# Tuning the interface of a minibinder against a DNA repair methyltransferase

Target, a methylated-DNA--[protein]-cysteine S-methyltransferase from Alphaproteobacteria, or one domain of it: MFTSSLTTPLGYMRARSSTDGLYALDWQQTPFTTPDLDNDVSRETIHQLHLYLQGKLQRFTLPLDLSLHSQAFCKWLEVMSAIPYGQTISYKDFAKRWGNEKAARAAGQACQRNPLPVILPCHRVVQSNGTFDNYSGGDKTTPHDPENIKRKQWLISLEAEHRSVI

Starting minibinder, 72 residues: LRKRFLREFEEFKANFPVVSIKNKKLGREMFKALVAMRDNIAKIEDPKAIEEIEKLKKKLREVLEEFKRLQQ

Predicted starting complex, target first:
Amino acid sequence: MFTSSLTTPLGYMRARSSTDGLYALDWQQTPFTTPDLDNDVSRETIHQLHLYLQGKLQRFTLPLDLSLHSQAFCKWLEVMSAIPYGQTISYKDFAKRWGNEKAARAAGQACQRNPLPVILPCHRVVQSNGTFDNYSGGDKTTPHDPENIKRKQWLISLEAEHRSVI
Amino acid sequence: LRKRFLREFEEFKANFPVVSIKNKKLGREMFKALVAMRDNIAKIEDPKAIEEIEKLKKKLREVLEEFKRLQQ
């Protein structure tokens, strides 16, 4: 396991990578207590995240290691990855793009299970009226925590501000 | 020349699969080539950097074709 860390205004991020690729992003309120041992993937992840949070990067180019996840779940992640920067879609629309608009609950579960928040854009999926009351970036056991909701709002607002800037 | 290479770099990034589920080795190859291309564009004044960028462009085209083939 290789790690690299980044401090943000809304908490601490840690990229976790294998020799094959990036497999997790942690995002929490408290500092990580262990030192990093990095590799090329973990270092590049933090570099791209830094640029993304400045509005200077709109598309991540990182090798992913999703080998521990089912093919069915990876299909949800693949569809999620195609949601354009600066746009939001509903859970129903996400499910429709996956192949069945009636699967909105499964779409929500895919967002909750997302191992790579920010990089795989579950924050771009919102309720049909454009509102949201959950985000699983960071602590996945408390998706309704105000701190998690602040993170989702921050990402949506950041992308809206920069979607026309080249 | 730098602006042209940066435009080509962005075009490769736009075609790079974000989720490399089917072949981790190709995902690693594409990642390394993209990072190297960016780094050589940053030092474009070095004549060796221009030569390396052209090699990396050829590599990136080959990797993208392999990803397309695996999706069929």

The site on the target combined a loop running from R59 to S67 with the helices beside it. The loop offered nonpolar surface at T61, L62, P63, L64 and L66. Around it lay the target's acidic D20, D40, E44, D65 and E78, and the binder approached this mixed surface with its first two helices.

Every structure here was computed rather than measured, so read each effect on binding as a prediction. Each design was made from the best one so far, called the template, and compared with it. Target residues are labeled as such, and all others belong to the binder.

## The nonpolar face along the target loop

The first design paired F31->S with L34->K in helix 2. The F31 ring had rested against target D40, V41, E44, L62 and P63, while L34 lay on target T61. In this variant, the predicted interaction was greatly weakened, and no reliable bound arrangement emerged. Exchanging nonpolar side chains for a small polar one and a charged one probably removed useful packing, though their shares could not be separated.

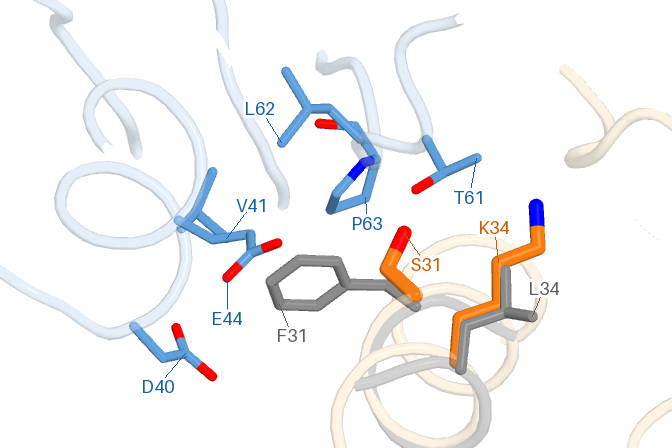
F31->S and L34->K laid onto the earlier design's pose, with old side chains in gray, new ones in orange, and target D40, V41, E44, T61, L62 and P63 in blue. The close-ups each come from a single predicted structure, whose polar contacts are dashed; the description keeps to bonds found in a majority of the models.

Next came S20->L in helix 1, where the serine had only grazed target L64. Predicted affinity for the target worsened. The leucine reached target P63, but F16 lost its backbone hydrogen bond to target R59, V19 left target E78, and R28 came away from target P63. The larger side chain may have acted as a wedge, gaining a contact at its neighbors' expense.

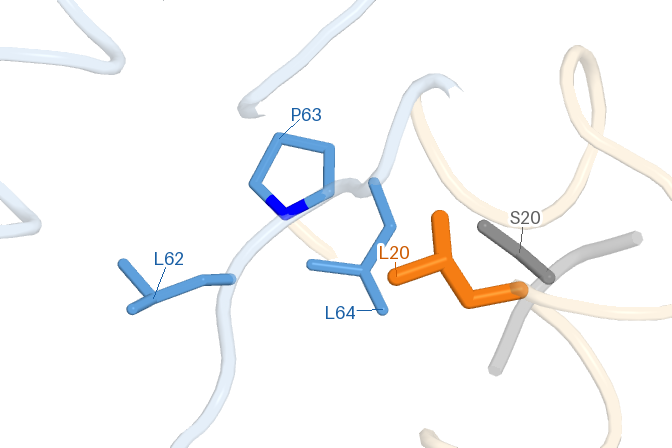
S20->L beside target L62, P63 and L64.

I21->L and F31->H changed an isoleucine that touched target C74 and the ring that spanned target V41 and P63. Applied to this binder, the pair was predicted to be detrimental to binding, so the starting design remained the template. The modeled placement was too uncertain to assign new contacts. Histidine is more polar than phenylalanine, and leucine branches differently from isoleucine, so either could have spoiled the fit.

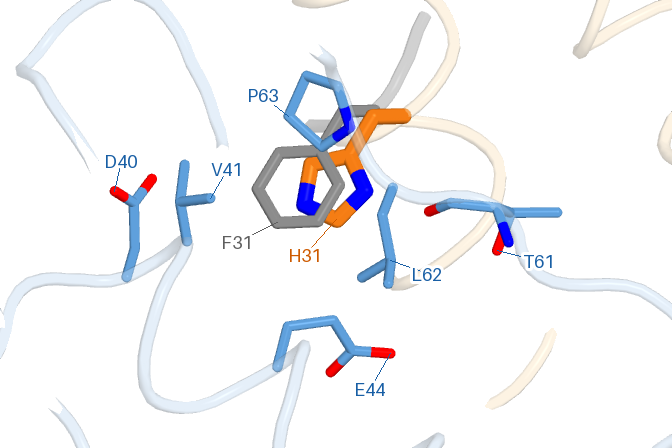
F31->H among target D40, V41, E44, T61, L62 and P63.

## Between the target loop and its acidic neighbors

Another design combined S20->A with R28->N. S20 had sat at the edge of target L64, while R28 lay against target D20 and P63 and formed a salt bridge with target D40. With the template as reference, predicted affinity increased, and this design became the new template.

The binder shifted in the model. A20 settled on target L64, N28 hydrogen-bonded to the backbone of target D20, I21 gained target L66 and E78, and K13 leaned on target R59. Meanwhile, K13 and F16 lost their backbone hydrogen bonds to target R59, and V19 lost target E78. A snugger nonpolar fit may have outweighed those losses, but this design alone could not say which substitution helped.

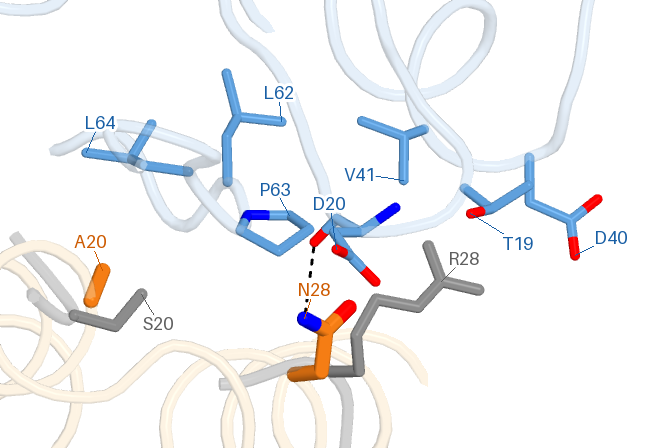
R28->N and S20->A with target T19, D20, D40, P63 and L64.

Consider next I21->L with F31->W. In the new template, I21 nestled against target L66, L77 and E78, and F31 against target E44 and P63. The pair was predicted to hurt binding severely and was dropped. No dependable binding mode was found. Tryptophan might have been too bulky for the space, but the reshaped side chain at position 21 was an equally plausible cause.

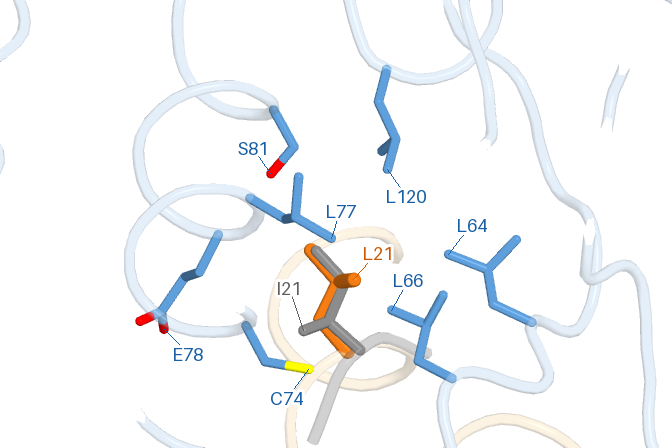
I21->L near target L64, L66, C74, L77 and E78.

N28->R returned arginine to the position where asparagine had bonded to the backbone of target D20. The outcome was a predicted gain in binding, and the substitution was carried forward. R28 hydrogen-bonded to the backbone of target T19, lay along target D20 and formed a salt bridge with target D40. Its length and positive charge probably suited this acidic patch.

The template now differed from the start only by S20->A. That isolated the alanine as beneficial and suggested that the earlier pair had improved despite its asparagine.

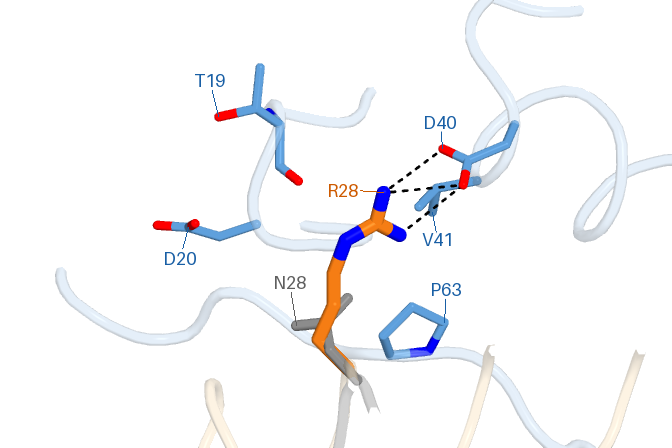
N28->R with target T19, D20, D40, V41 and P63.

K13->R and K24->S were then tested together. K13 had rested on target R59 and T61, while K24 formed salt bridges with target D20 and D65. In this variant, the computed interaction was much weaker, and the template stood.

R13 kept target T61 and hydrogen-bonded to the backbone of target R59, and K22 gained a salt bridge with target E78. S24, however, merely brushed target L64. Losing the lysine between the acidic side chains seemed the likelier cause, although neither substitution was tested alone.

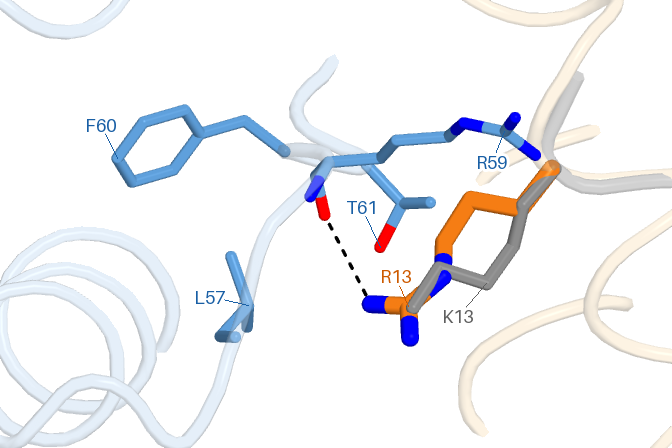
K13->R beside target L57, R59, F60 and T61.

## The end of helix 1 and target E78

I21->L was next made on its own, replacing an isoleucine that contacted target L66 and E78. Predicted affinity worsened sharply, and the design was set aside. The leucine kept target E78 but traded target L66 for L64. Elsewhere, K22 paired with target E78, and F31 gained target V41 and L62.

These contacts did not readily explain so large a loss. Isoleucine branches closer to the backbone than leucine, and that shape may have fitted better against target L66. The result also meant that the earlier losses involving I21->L could not simply be blamed on position 31.

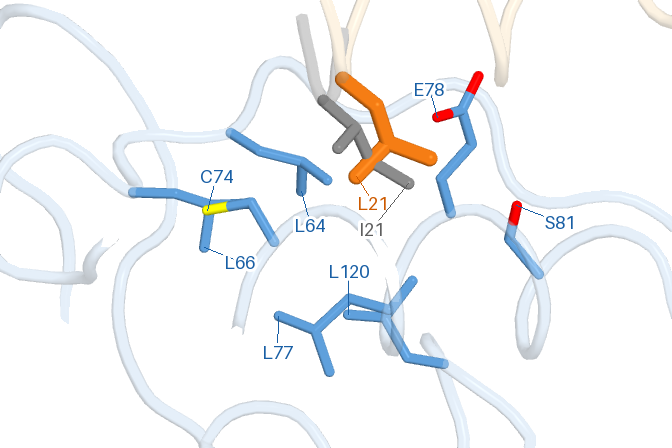
I21->L among target L64, L66, C74, L77, E78, S81 and L120.

K22->R altered the neighboring lysine, which had made only glancing contact with target E78. Applied to this binder, it was predicted to be roughly neutral and was not kept. The arginine did form a salt bridge with target E78. Such pairs often add little where water competes for both charges, which may have been the case here.

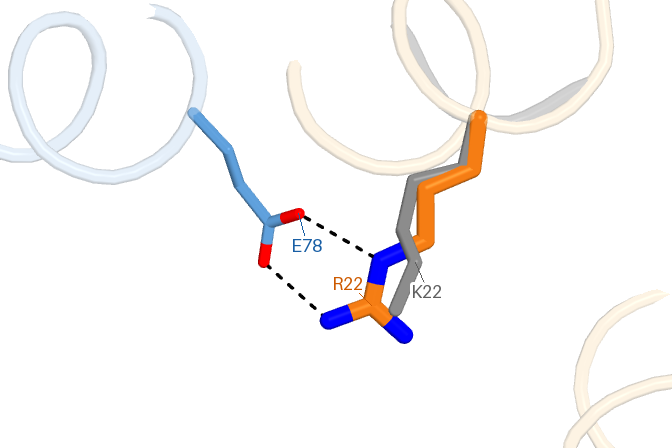
K22->R and target E78.

## The two helices along target R59 to L64

K13->A and F16->M came together in helix 1. K13 had contacted target R59 and T61, and F16 had covered target T61 and L62. Relative to the template, predicted affinity increased, and both substitutions were carried forward.

A13 scarcely reached the target, while M16 retained the ring's contacts and extended to target P63. E10 formed a salt bridge with target R59, R28 gained target P63, and F31 gained target V41. Flexible methionine may have followed the loop more closely, and removing the lysine's positive charge may have helped target R59 pair with E10. Neither substitution could be credited separately.

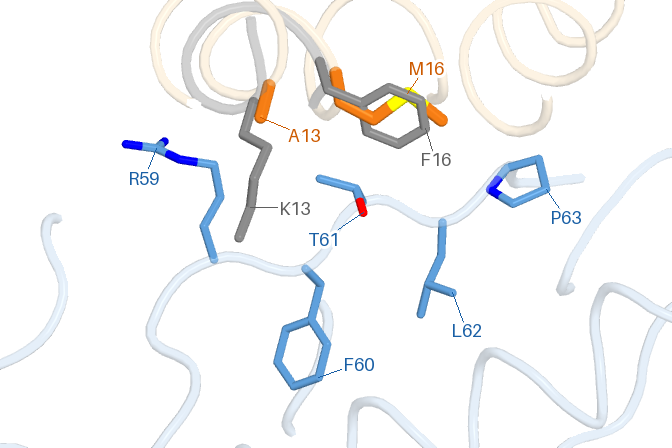
F16->M and K13->A along target R59, F60, T61, L62 and P63.

Now take L6->E with K22->R. L6 had no consistent contact with the target, and K22 only skimmed target E78. The pair left predicted binding about the same, and the template was retained. E6 likewise found no steady partner, while R22 again formed a salt bridge with target E78, apparently to little effect.

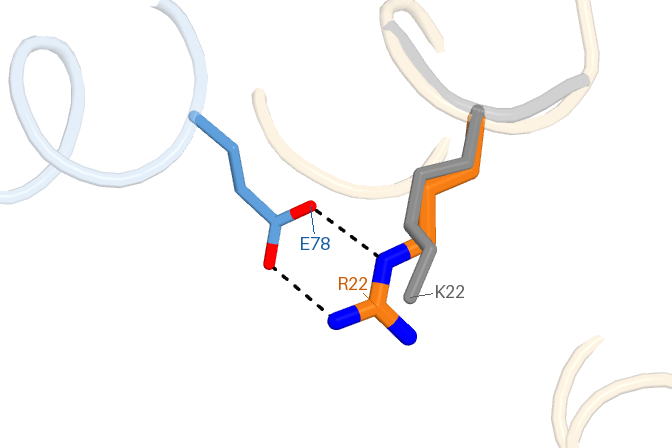
K22->R shown with target E78.

A20->I and R38->S replaced the alanine seated on target L64 and the arginine that formed a salt bridge with target E44. The outcome was a large predicted loss of binding, and neither was kept. The binder could not be placed with confidence. Crowding at position 20 would agree with the earlier leucine result, but removal of the salt bridge could also have contributed.

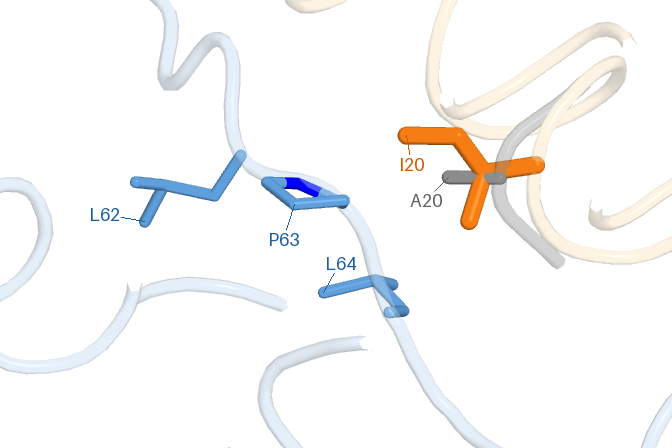
A20->I beside target L62, P63 and L64.

A14->E put a negative charge where alanine had lightly touched target R59. In this variant, the predicted interaction was essentially preserved, and the template stayed. The glutamate lay against target R59 without forming a salt bridge. That arginine already had a partner in E10, so another acid may have had little to add.

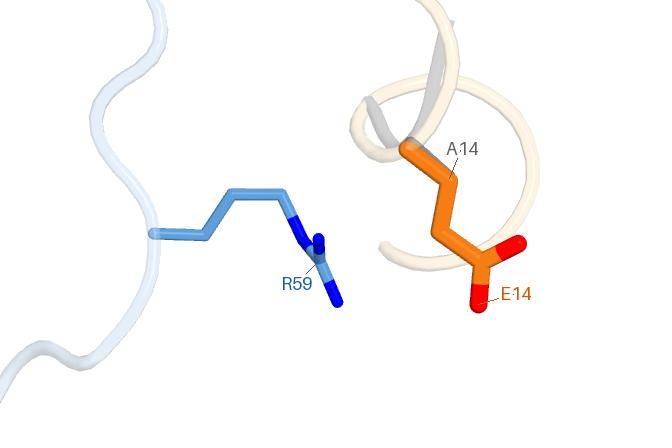
A14->E next to target R59.

I21->V was combined with F31->E. I21 had fitted against target L66, L77 and E78, and F31 against target V41, E44, L62 and P63. Predicted affinity fell steeply, and the design was discarded with no trustworthy model of its complex. Valine offered less nonpolar surface, while glutamate would have brought a negative charge near target D40 and E44. Either or both could have been responsible.

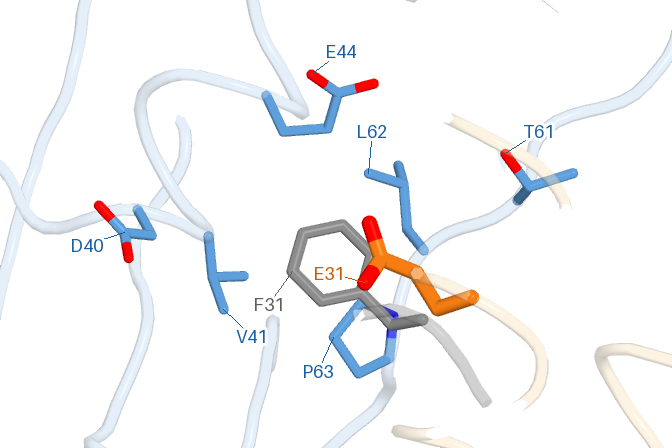
F31->E among target D40, V41, E44, T61, L62 and P63.

F31->R, made alone, put the opposite charge in place of the ring that contacted target V41, E44, L62 and P63. It was predicted to be highly detrimental, so phenylalanine stayed. No well-defined binding mode emerged. Despite the acids nearby, this position appeared to need nonpolar packing more than a complementary charge.

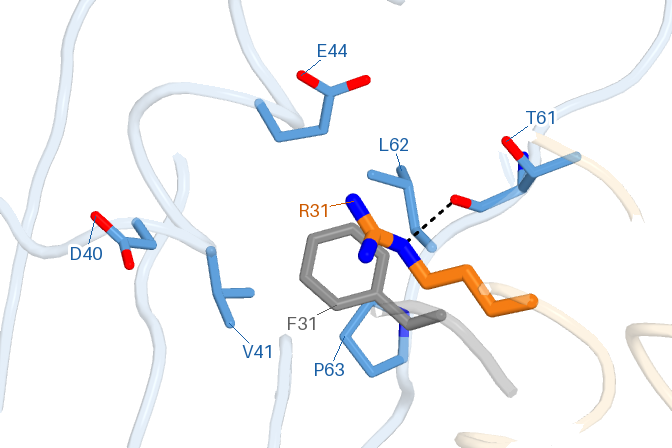
F31->R with target D40, V41, E44, T61, L62 and P63.

L6->E and A14->P changed a leucine with no stable target contact and an alanine at the fringe of target R59. The outcome was no real change in predicted binding, and the template was kept. E6 remained without a steady contact, while P14 rested against target R59. Proline often disrupts helices, and the contacts did not explain why it was tolerated here.

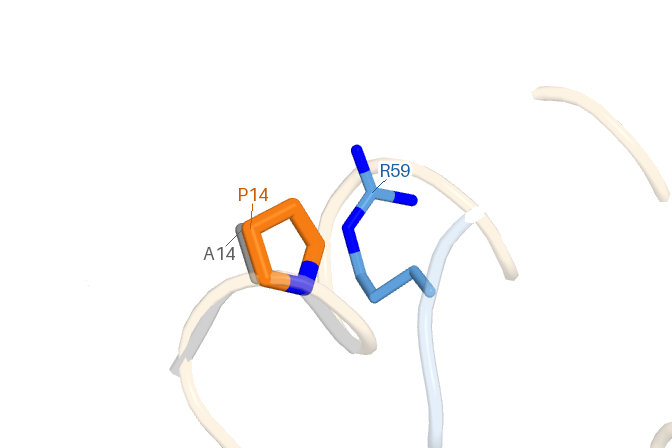
A14->P next to target R59.

## The whole interface

The best design carried K13->A, F16->M and S20->A, and was predicted to bind far better than the start, with a confidently modeled interface.

Its sequence: LRKRFLREFEEFAANMPVVAIKNKKLGREMFKALVAMRDNIAKIEDPKAIEEIEKLKKKLREVLEEFKRLQQ

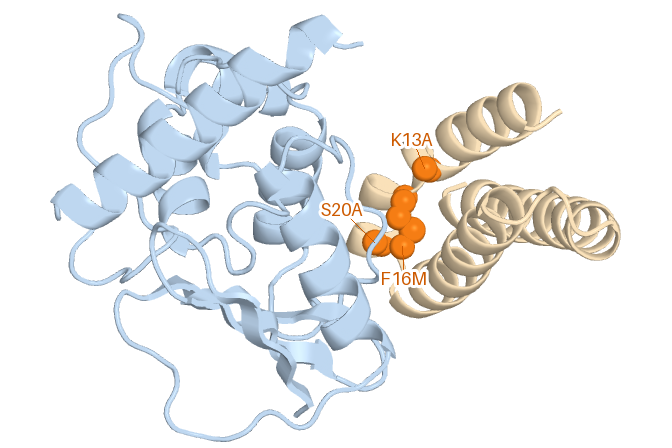
The whole final complex, with the target in pale blue, the binder in pale orange, and side chains that differ from the start as orange spheres.

The predictions favored a closely fitted nonpolar face along the target loop. This meant phenylalanine at position 31 against target V41, L62 and P63, isoleucine at 21 against target L66 and L77, and a small alanine at 20 on target L64. Methionine at 16, spanning target T61 to P63, was favored together with alanine at 13. L34 and V35 added packing on target T61 and E44, respectively.

Around that face, the models favored long, positive side chains opposite the target's acids. The clearest case was R28 at target D40. K24 at target D20 and D65, and R38 at target E44, were supported only by paired substitutions, and the bridge from E10 to target R59 was never tested directly.

The predictions argued against leucine at 20 or 21 and arginine at 31. Every other replacement of F31 also fared poorly, as did isoleucine at 20 and valine at 21, though always alongside another substitution. The changes tried at positions 6, 14 and 22 made little predicted difference, even when they added a salt bridge.